Side-chain swaps in a minibinder against 8-oxo-dGTP diphosphatase

The target was 8-oxo-dGTP diphosphatase from Rhodothalassium salexigens.

Target sequence: MTARVATAIQQSLSEPDPQPVVLSLVERMAANGPQILLVQRRDRSEGLAWVFPGGKVEPGETLADASAREVREEAGVTCRPLVQIKVRTHPRTGRRVTYWRCDWQTGDPHPAEPDKMTAARWMTPDEALDCLGPDVDPDVRRHLERLGTAG

Starting binder sequence: SDEEDQEILNMHAEVIEEQSEDLIEAIKNPGSSLAEIKELAYNLSSSLKNLPERLEEVKRRREERKRQ

Predicted structure:
């Protein structure tokens, strides 16, 4: 058992990674409770989709730095990256997708890349879950549910 | 503040604890696939790789506050 676990860890660490992706869970506390930032992307097949801000990690960039950069580029918001929530493997591309929790620092959300984004909004956790839909990552769902019942 | 920094460190510890528990449960479960165990191990490994930079930032912030 222990040797099997050590082998699995070593294998995972040594595999070449395609360019990773970060998705940013940017959170703030508003007067009426916690909020999280979503952006609405142009989806060529369906027109519009609500997602977390994020994108590919650039060469030499940490995941934390990438999470903050994507939020600024896509929504015009400055945030402080805090902690990785989860990494998953995208089933089609093999890319590692990391969900990074961030705190809002300043800026009002807007579609800062208007050819790609149609909106950027603060939402309650329940509104975010509705917008993200049933296919949201289970650990991300649990995180948002915990955020909505924080106390 | 020292309290805010400690809260961030606690968040890291909580993530690592949960990921460790998930990995241990998967190892103990005869039904778990190797692919599942690899993914859980990668999650924990990724969190551990990020931790040294976070610790150095907390140390830097604490030392800066002592000088003020």
């Amino acid at each position: 058992m222990t040797a099997r676990v050590a082998t699995a860890i070593q294998q995972s660490l040594s595999e070449p990674d395609p360019q990773p992706v970060v998705l940013s869970l940017v959170e703030r506390m508003a007067a009426n409770g916690p909020q999280i930032l979503l952006v609405q992307r142009r989806d060529r097949s369906e027109g519009l989709a609500w997602v977390f801000p994020g994108g590919k990690v650039e060469p030499g960039e940490t995941l934390a730095d990438a999470s903050a950069r994507e939020v600024r580029e896509e929504a015009g918001v400055t945030c402080r990256p805090l902690v990785q929530i989860k990494v998953r493997t995208h089933p089609r591309t093999g890319r590692r997708v990391t969900y990074w929790r961030c705190d809002w620092q300043t800026g009002d959300p807007h579609p800062a890349e208007p050819d790609k984004m149609t909106a950027a909004r603060w939402m309650t956790p329940d509104e975010a879950l509705d917008c993200l839909g049933p296919d949201v990552d289970p650990d991300v769902r649990r995180h948002l549910e915990r955020l909505g019942t924080a106390g | 503040s020292d309290e805010e920094d400690q809260e961030i460190l606690n968040m890291h510890a909580e993530v690592i604890e949960e990921q460790s528990e998930d990995l241990i449960e998967a190892i103990k479960n005869p039904g778990s696939s190797l692919a599942e165990i690899k993914e859980l191990a990668y999650n924990l490994s990724s969190s551990l790789k990020n931790l040294p930079e976070r610790l150095e930032e907390v140390k830097r912030r604490r030392e800066e506050r002592k000088r003020q």

All structures and outcomes here come from computational predictions assessed at the binding interface, not from measurements.

1. The first design made the binder swaps E18L+N50G. E18 had formed a salt bridge with target R146, while N50 hydrogen-bonded to target Q84 and rested on W100. The prediction was essentially unchanged, and the starting binder remained the current lead. L18 only grazed target R142 and R146, and G50 made no steady contact. The pose shifted, and new packing against target I85 and L82 may have offset the losses.

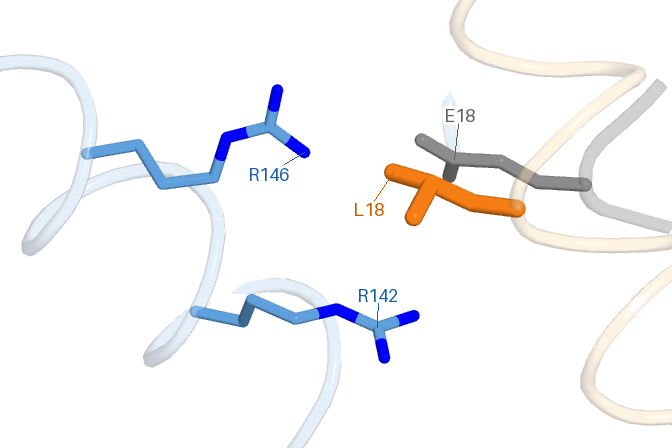
E18L near target R142 and R146, with the old side chain gray, the new one orange and target residues blue. These views use one predicted model apiece and draw its polar contacts as dashes; the text follows the consensus of the predictions, so the two can differ.

2. In S32Q+N43K+S45N+S47T, the main contact at stake was N43, which lay against target V87 and hydrogen-bonded to its backbone. S45 and S47 brushed target L13 and Q84, and S32 sat free in a loop. This design was inferior by the score. No reliable pose emerged, leaving the cause uncertain.

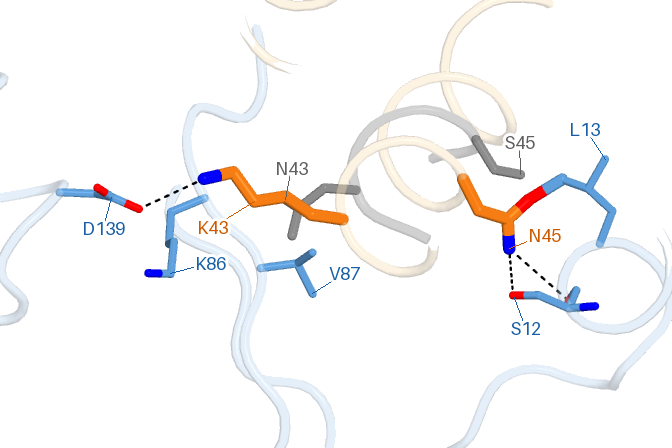
N43K and S45N with target S12, L13, K86, V87 and D139.

3. H12Y+E18M replaced a histidine that touched target V83 and hydrogen-bonded to the L82 backbone, along with the glutamate paired with target R146. The calculation found little difference, so the current lead stayed. Y12 kept only the V83 contact, and M18 skimmed target R142 and R146. A new salt bridge from binder D5 to target R80 may have compensated.

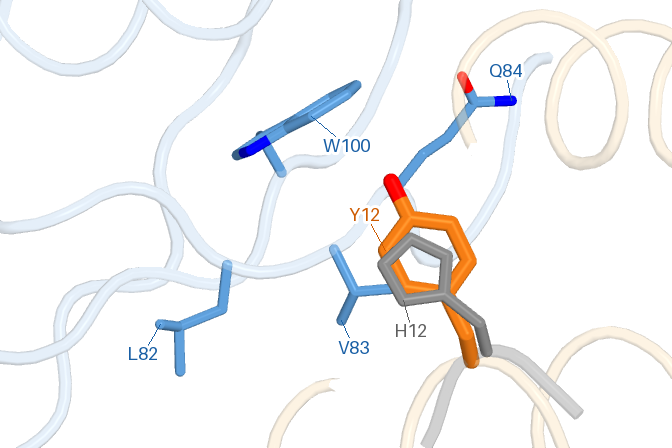
H12Y beside target L82, V83, Q84 and W100.

4. Next came E7R+M11I+Y42E+N43S. E7 had no steady partner, M11 lay on target L82 and V83, Y42 touched target S12, D17, V87 and R96, and N43 held the target V87 backbone. The design came out far ahead in the prediction and became the current lead. In a shifted pose, R7 paired with target D103 and E42 with target R96. I11 packed against target L82 and R101, while S43 kept the backbone bond and met target K86. The complementary charges plausibly helped, though no swap was tested alone.

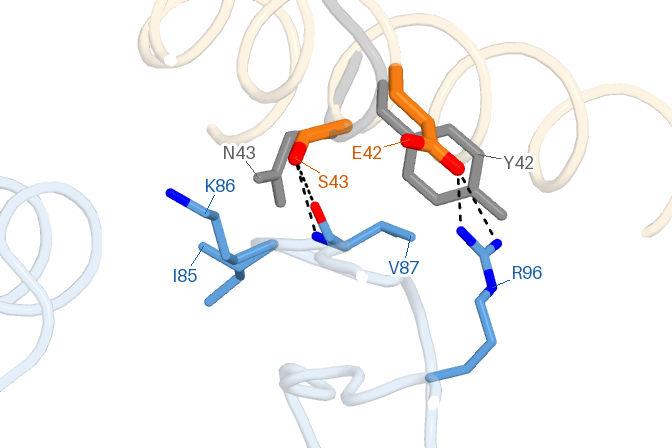
Y42E and N43S with target I85, K86, V87 and R96, the old binder superposed on the new pose.

5. E21S+S47I altered a glutamate bridged to target R146 and a serine hydrogen-bonded to the target Q84 backbone. The calculation strongly disfavored it. S21 lost contact, I47 scarcely reached target V83 and Q84, and binder N50 also lost its bond to the Q84 backbone. Binder E18 took over the R146 salt bridge, so disruption around Q84 seemed the likelier cause.

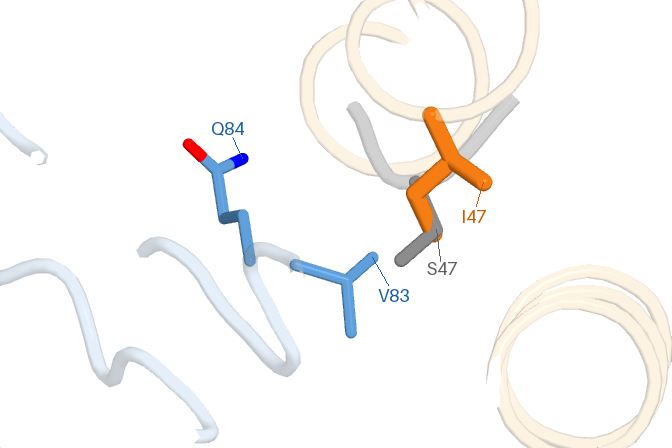
S47I next to target V83 and Q84.

6. Before Q19E+E42R, Q19 hydrogen-bonded to the backbone of target Q84 and I85, and E42 touched target V87 and paired with R96. The variant was expected to be a much weaker binder and could not be placed with confidence. Glutamate cannot donate a hydrogen bond to a backbone carbonyl, and R42 would face another arginine, so either swap could have been responsible.

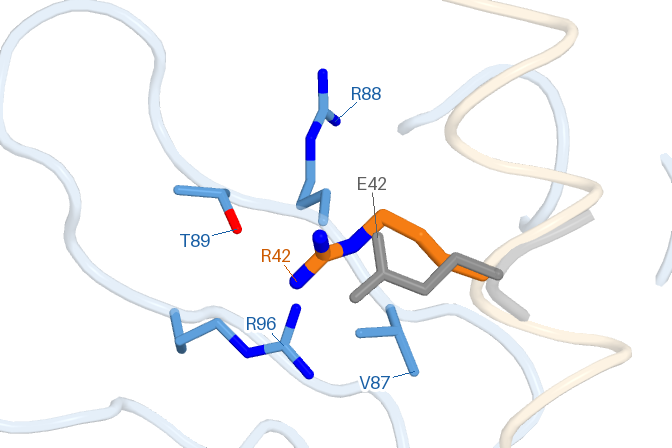
E42R with target V87, R88, T89 and R96, the variant overlaid on the earlier pose.

7. Q19R+S45G changed that same backbone-bonding glutamine and a serine with no steady target contact. It was superior by the score and became the current lead. R19 kept the bond to the target I85 backbone despite lying near the like-charged R146, G45 stayed clear, and binder N50 gained packing on target W100. Arginine's ability to donate hydrogen bonds may have suited this strand edge.

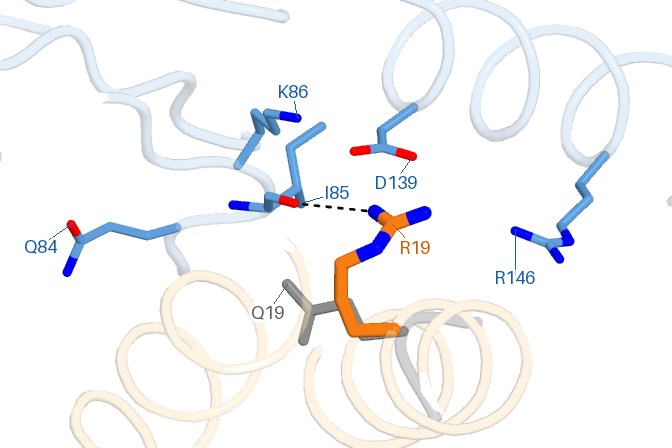
Q19R among target Q84, I85, K86, D139 and R146.

8. V15E+E42I exchanged a valine seated on target V83 and I85 and the glutamate paired with target R96. It fell far behind in the prediction, with no dependable pose. Putting a charge on a hydrophobic patch was probably costly, although the loss of the acid at 42 could also have contributed.

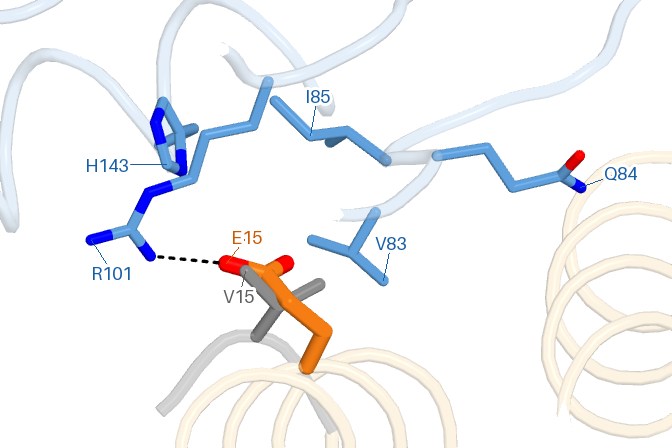
V15E with target V83, Q84, I85, R101 and H143.

9. In E25D+S46A, E25 had no steady contact, while S46 rested against target Q84. The pair was predicted to boost binding and became the current lead. D25 remained off the interface and A46 still rested on Q84. Alanine may have stabilized the helix, but the contacts did not explain the gain.

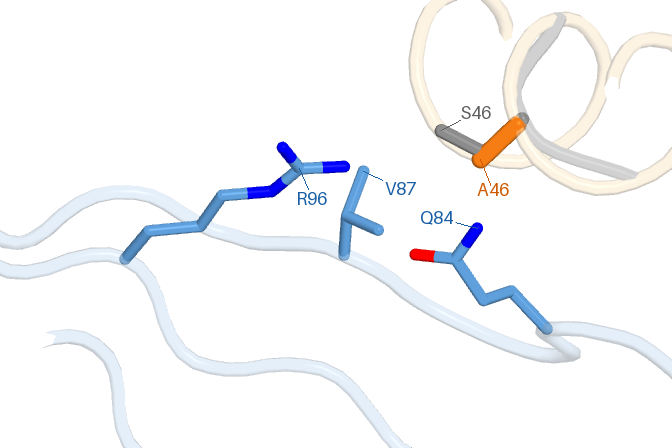
S46A near target Q84, V87 and R96.

10. L40A+S43N+G45S+N50H involved L40, which brushed target D139, S43 at target K86 and V87, and the contact-free G45. N50 touched target V83 and W100 and bonded to both the backbone and side chain of Q84. The design was far inferior by the score. N43 kept the backbone bond, and A40 and S45 had no steady contacts. H50 retained only W100, making the lost Q84 bonds a plausible cause.

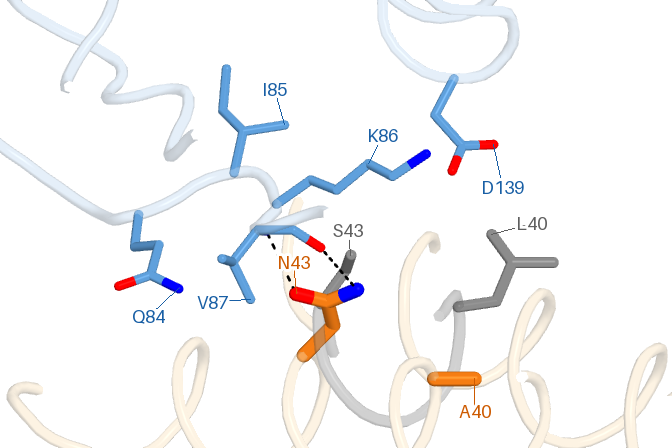
S43N and L40A with target Q84, I85, K86, V87 and D139.

11. E4M+E18D+R19Q+L40Q followed. E4 lay near the like-charged target D103, E18 contacted target H143 and R146, R19 held target I85, and L40 grazed target D139. The calculation heavily disfavored the combination. With no trustworthy pose, the loss could not be assigned to any one swap.

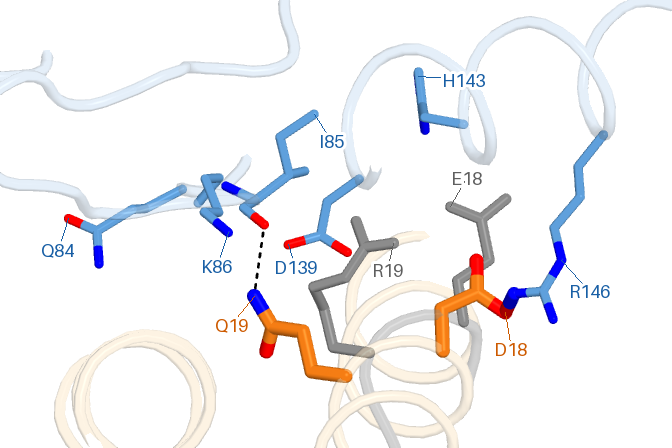
R19Q and E18D with target Q84, I85, K86, D139, H143 and R146.

12. E18S+R54Q again changed the glutamate at target H143 and R146. R54 bonded to the backbone of target P81 and L82 and lay on L82, close to the positive R80. This design was expected to be a stronger binder and became the current lead. S18 still touched target R146, Q54 hardly reached L82, and binder R19 gained a salt bridge to target D139, though close to R142. That bridge and reduced repulsion from R80 may have outweighed the lost hydrogen bonds.

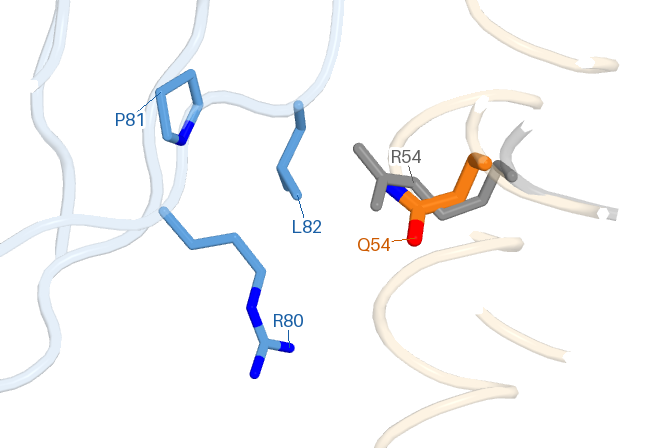
R54Q beside target R80, P81 and L82.

13. R7M+V15F+D22G+R61E changed R7, paired with target D103, and V15, on target V83 and I85. D22 bridged target R142 and R146, and R61 lay near target R80. The swaps were predicted to diminish binding sharply, and no convincing pose was found. Removing salt bridges or crowding the valine's site could each have accounted for this.

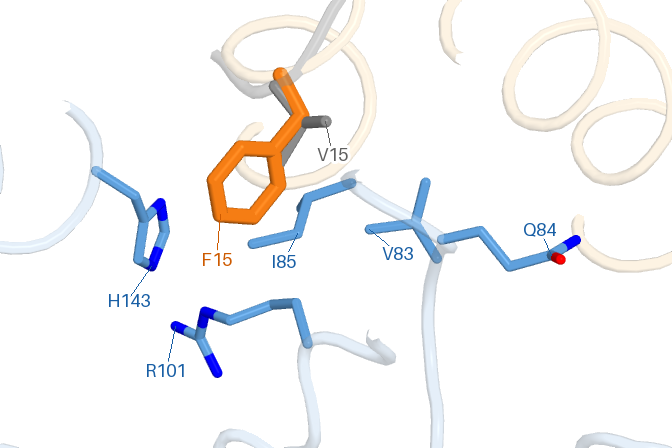
V15F with target V83, Q84, I85, R101 and H143, the variant overlaid on the earlier pose.

14. I8E+V15I addressed two hydrophobic contacts, I8 on target R80 and L82, and V15 on target V83 and I85. It came out far behind in the prediction. E8 gained a salt bridge to target R80 but sat against L82 and near the acidic D103, while I15 kept the valine's partners. A poorly placed charge seemed likely, though the extra bulk at 15 was not ruled out.

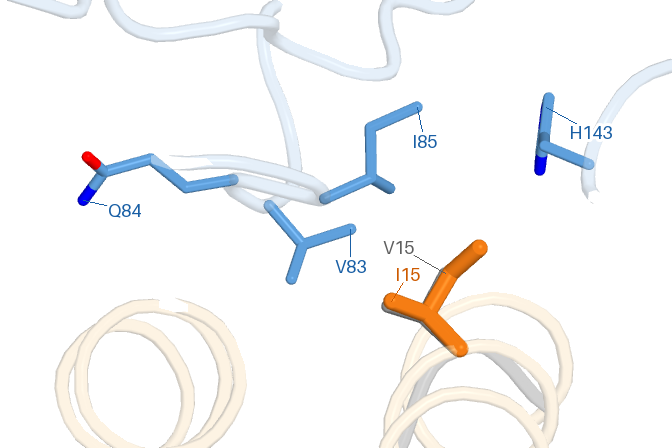
V15I with target V83, Q84, I85 and H143.

15. In E4Y+S43M, E4 had been near target D103, and S43 had touched target K86 and bonded to the V87 backbone. The result was much inferior by the score and lacked a credible pose. Methionine cannot replace that side-chain hydrogen bond, which may have mattered.

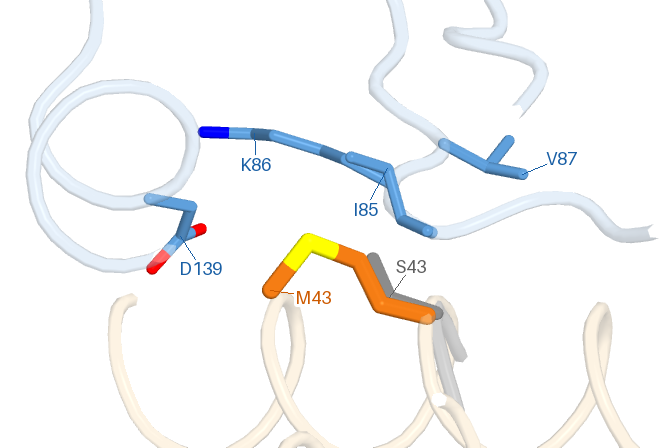
S43M with target I85, K86, V87 and D139, the variant overlaid on the earlier pose.

16. S18D+Q54S replaced a serine against target R146 and a glutamine just reaching target L82. It was strongly disfavored by the calculation. D18 bridged target R142 and R146, and S54 still grazed L82, but binder D22 lost its packing on R142 and binder E39 lost its salt bridge to target K86. The added acid may have competed with D22 and disturbed the fit.

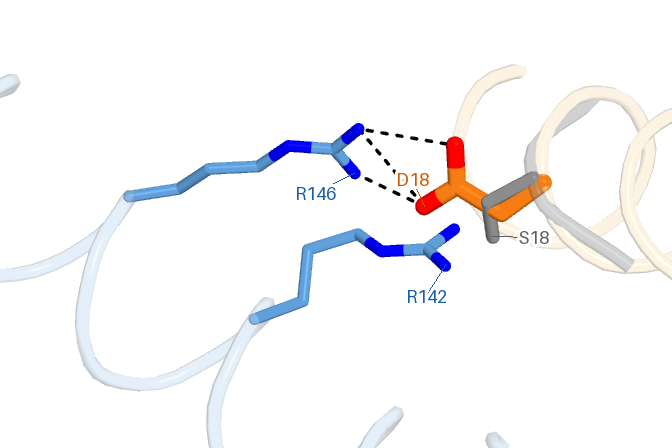
S18D with target R142 and R146, the old binder superposed on the new pose.

17. R7Q+L40T changed the arginine paired with target D103 and the leucine skimming target D139. The design was expected to be a weaker binder. Q7 had no steady contact while T40 behaved much like leucine, pointing to the missing salt bridge.

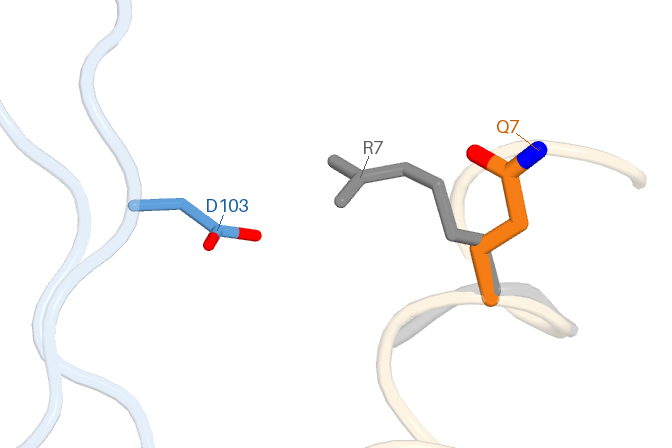
R7Q near target D103.

18. R7K+N50H revisited the partner of target D103 and the asparagine at target V83, Q84 and W100. It was predicted to diminish binding greatly. K7 preserved the salt bridge, and H50 kept its neighbors and the bond to the Q84 side chain but lost the one to its backbone. That bond also disappeared in design 10, suggesting it mattered, although N50H was never tested alone.

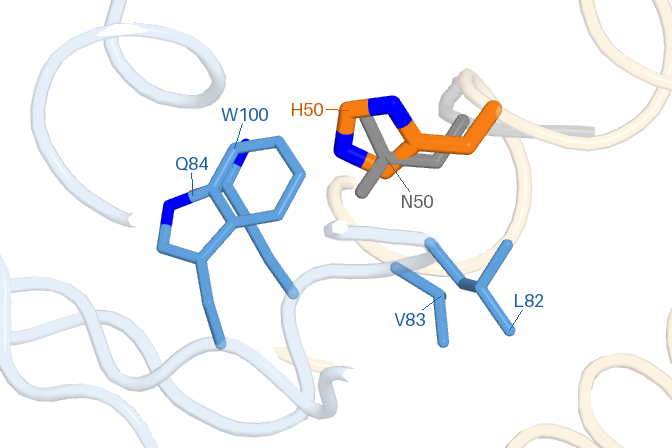
N50H with target L82, V83, Q84 and W100.

The best overall was design 12, which combined the swaps from designs 4, 7, 9 and 12. It had a confidently predicted interface and was far superior to the start by the score.

Final binder sequence: SDEEDQRILNIHAEVIESRSEDLIDAIKNPGSSLAEIKELAESLGASLKNLPEQLEEVKRRREERKRQ

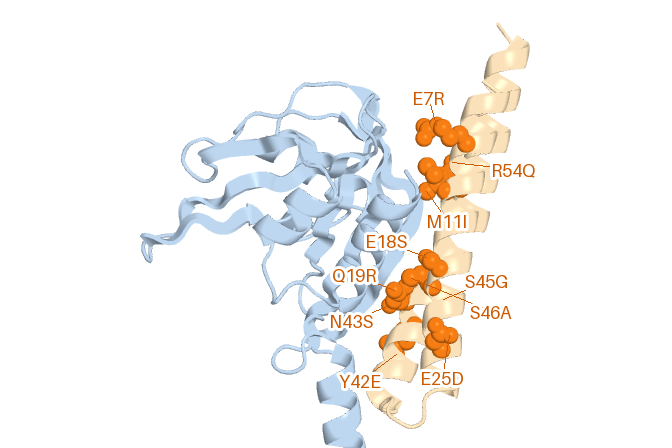
The final complex, with the target pale blue, the binder pale orange and side chains differing from the start as orange spheres.

The predictions favored a binder that covered target L82, V83 and I85 with compact hydrophobic side chains, namely I8, I11 and V15. They also favored hydrogen bonds to the adjoining target backbone: binder S47 and N50 to Q84, R19 to I85, and S43 to V87, with a small A46 against Q84. Around this core, binder R7 paired with target D103, R19 with D139, D22 with R142 and R146, and E39 with K86. Binder E42 was retained, although its bridge to target R96 was not among the final contacts.

Disfavored designs included those with an acid at binder position 8, 15 or 19, a larger residue at 15, aspartate at 18, lysine or methionine at 43, isoleucine at 47, histidine at 50, or no positive charge at 7. Because swaps always came in groups, these cautions remain inferences. New salt bridges did not guarantee a predicted gain, and the calculation tended to favor designs that kept the hydrophobic patch and backbone bonds intact.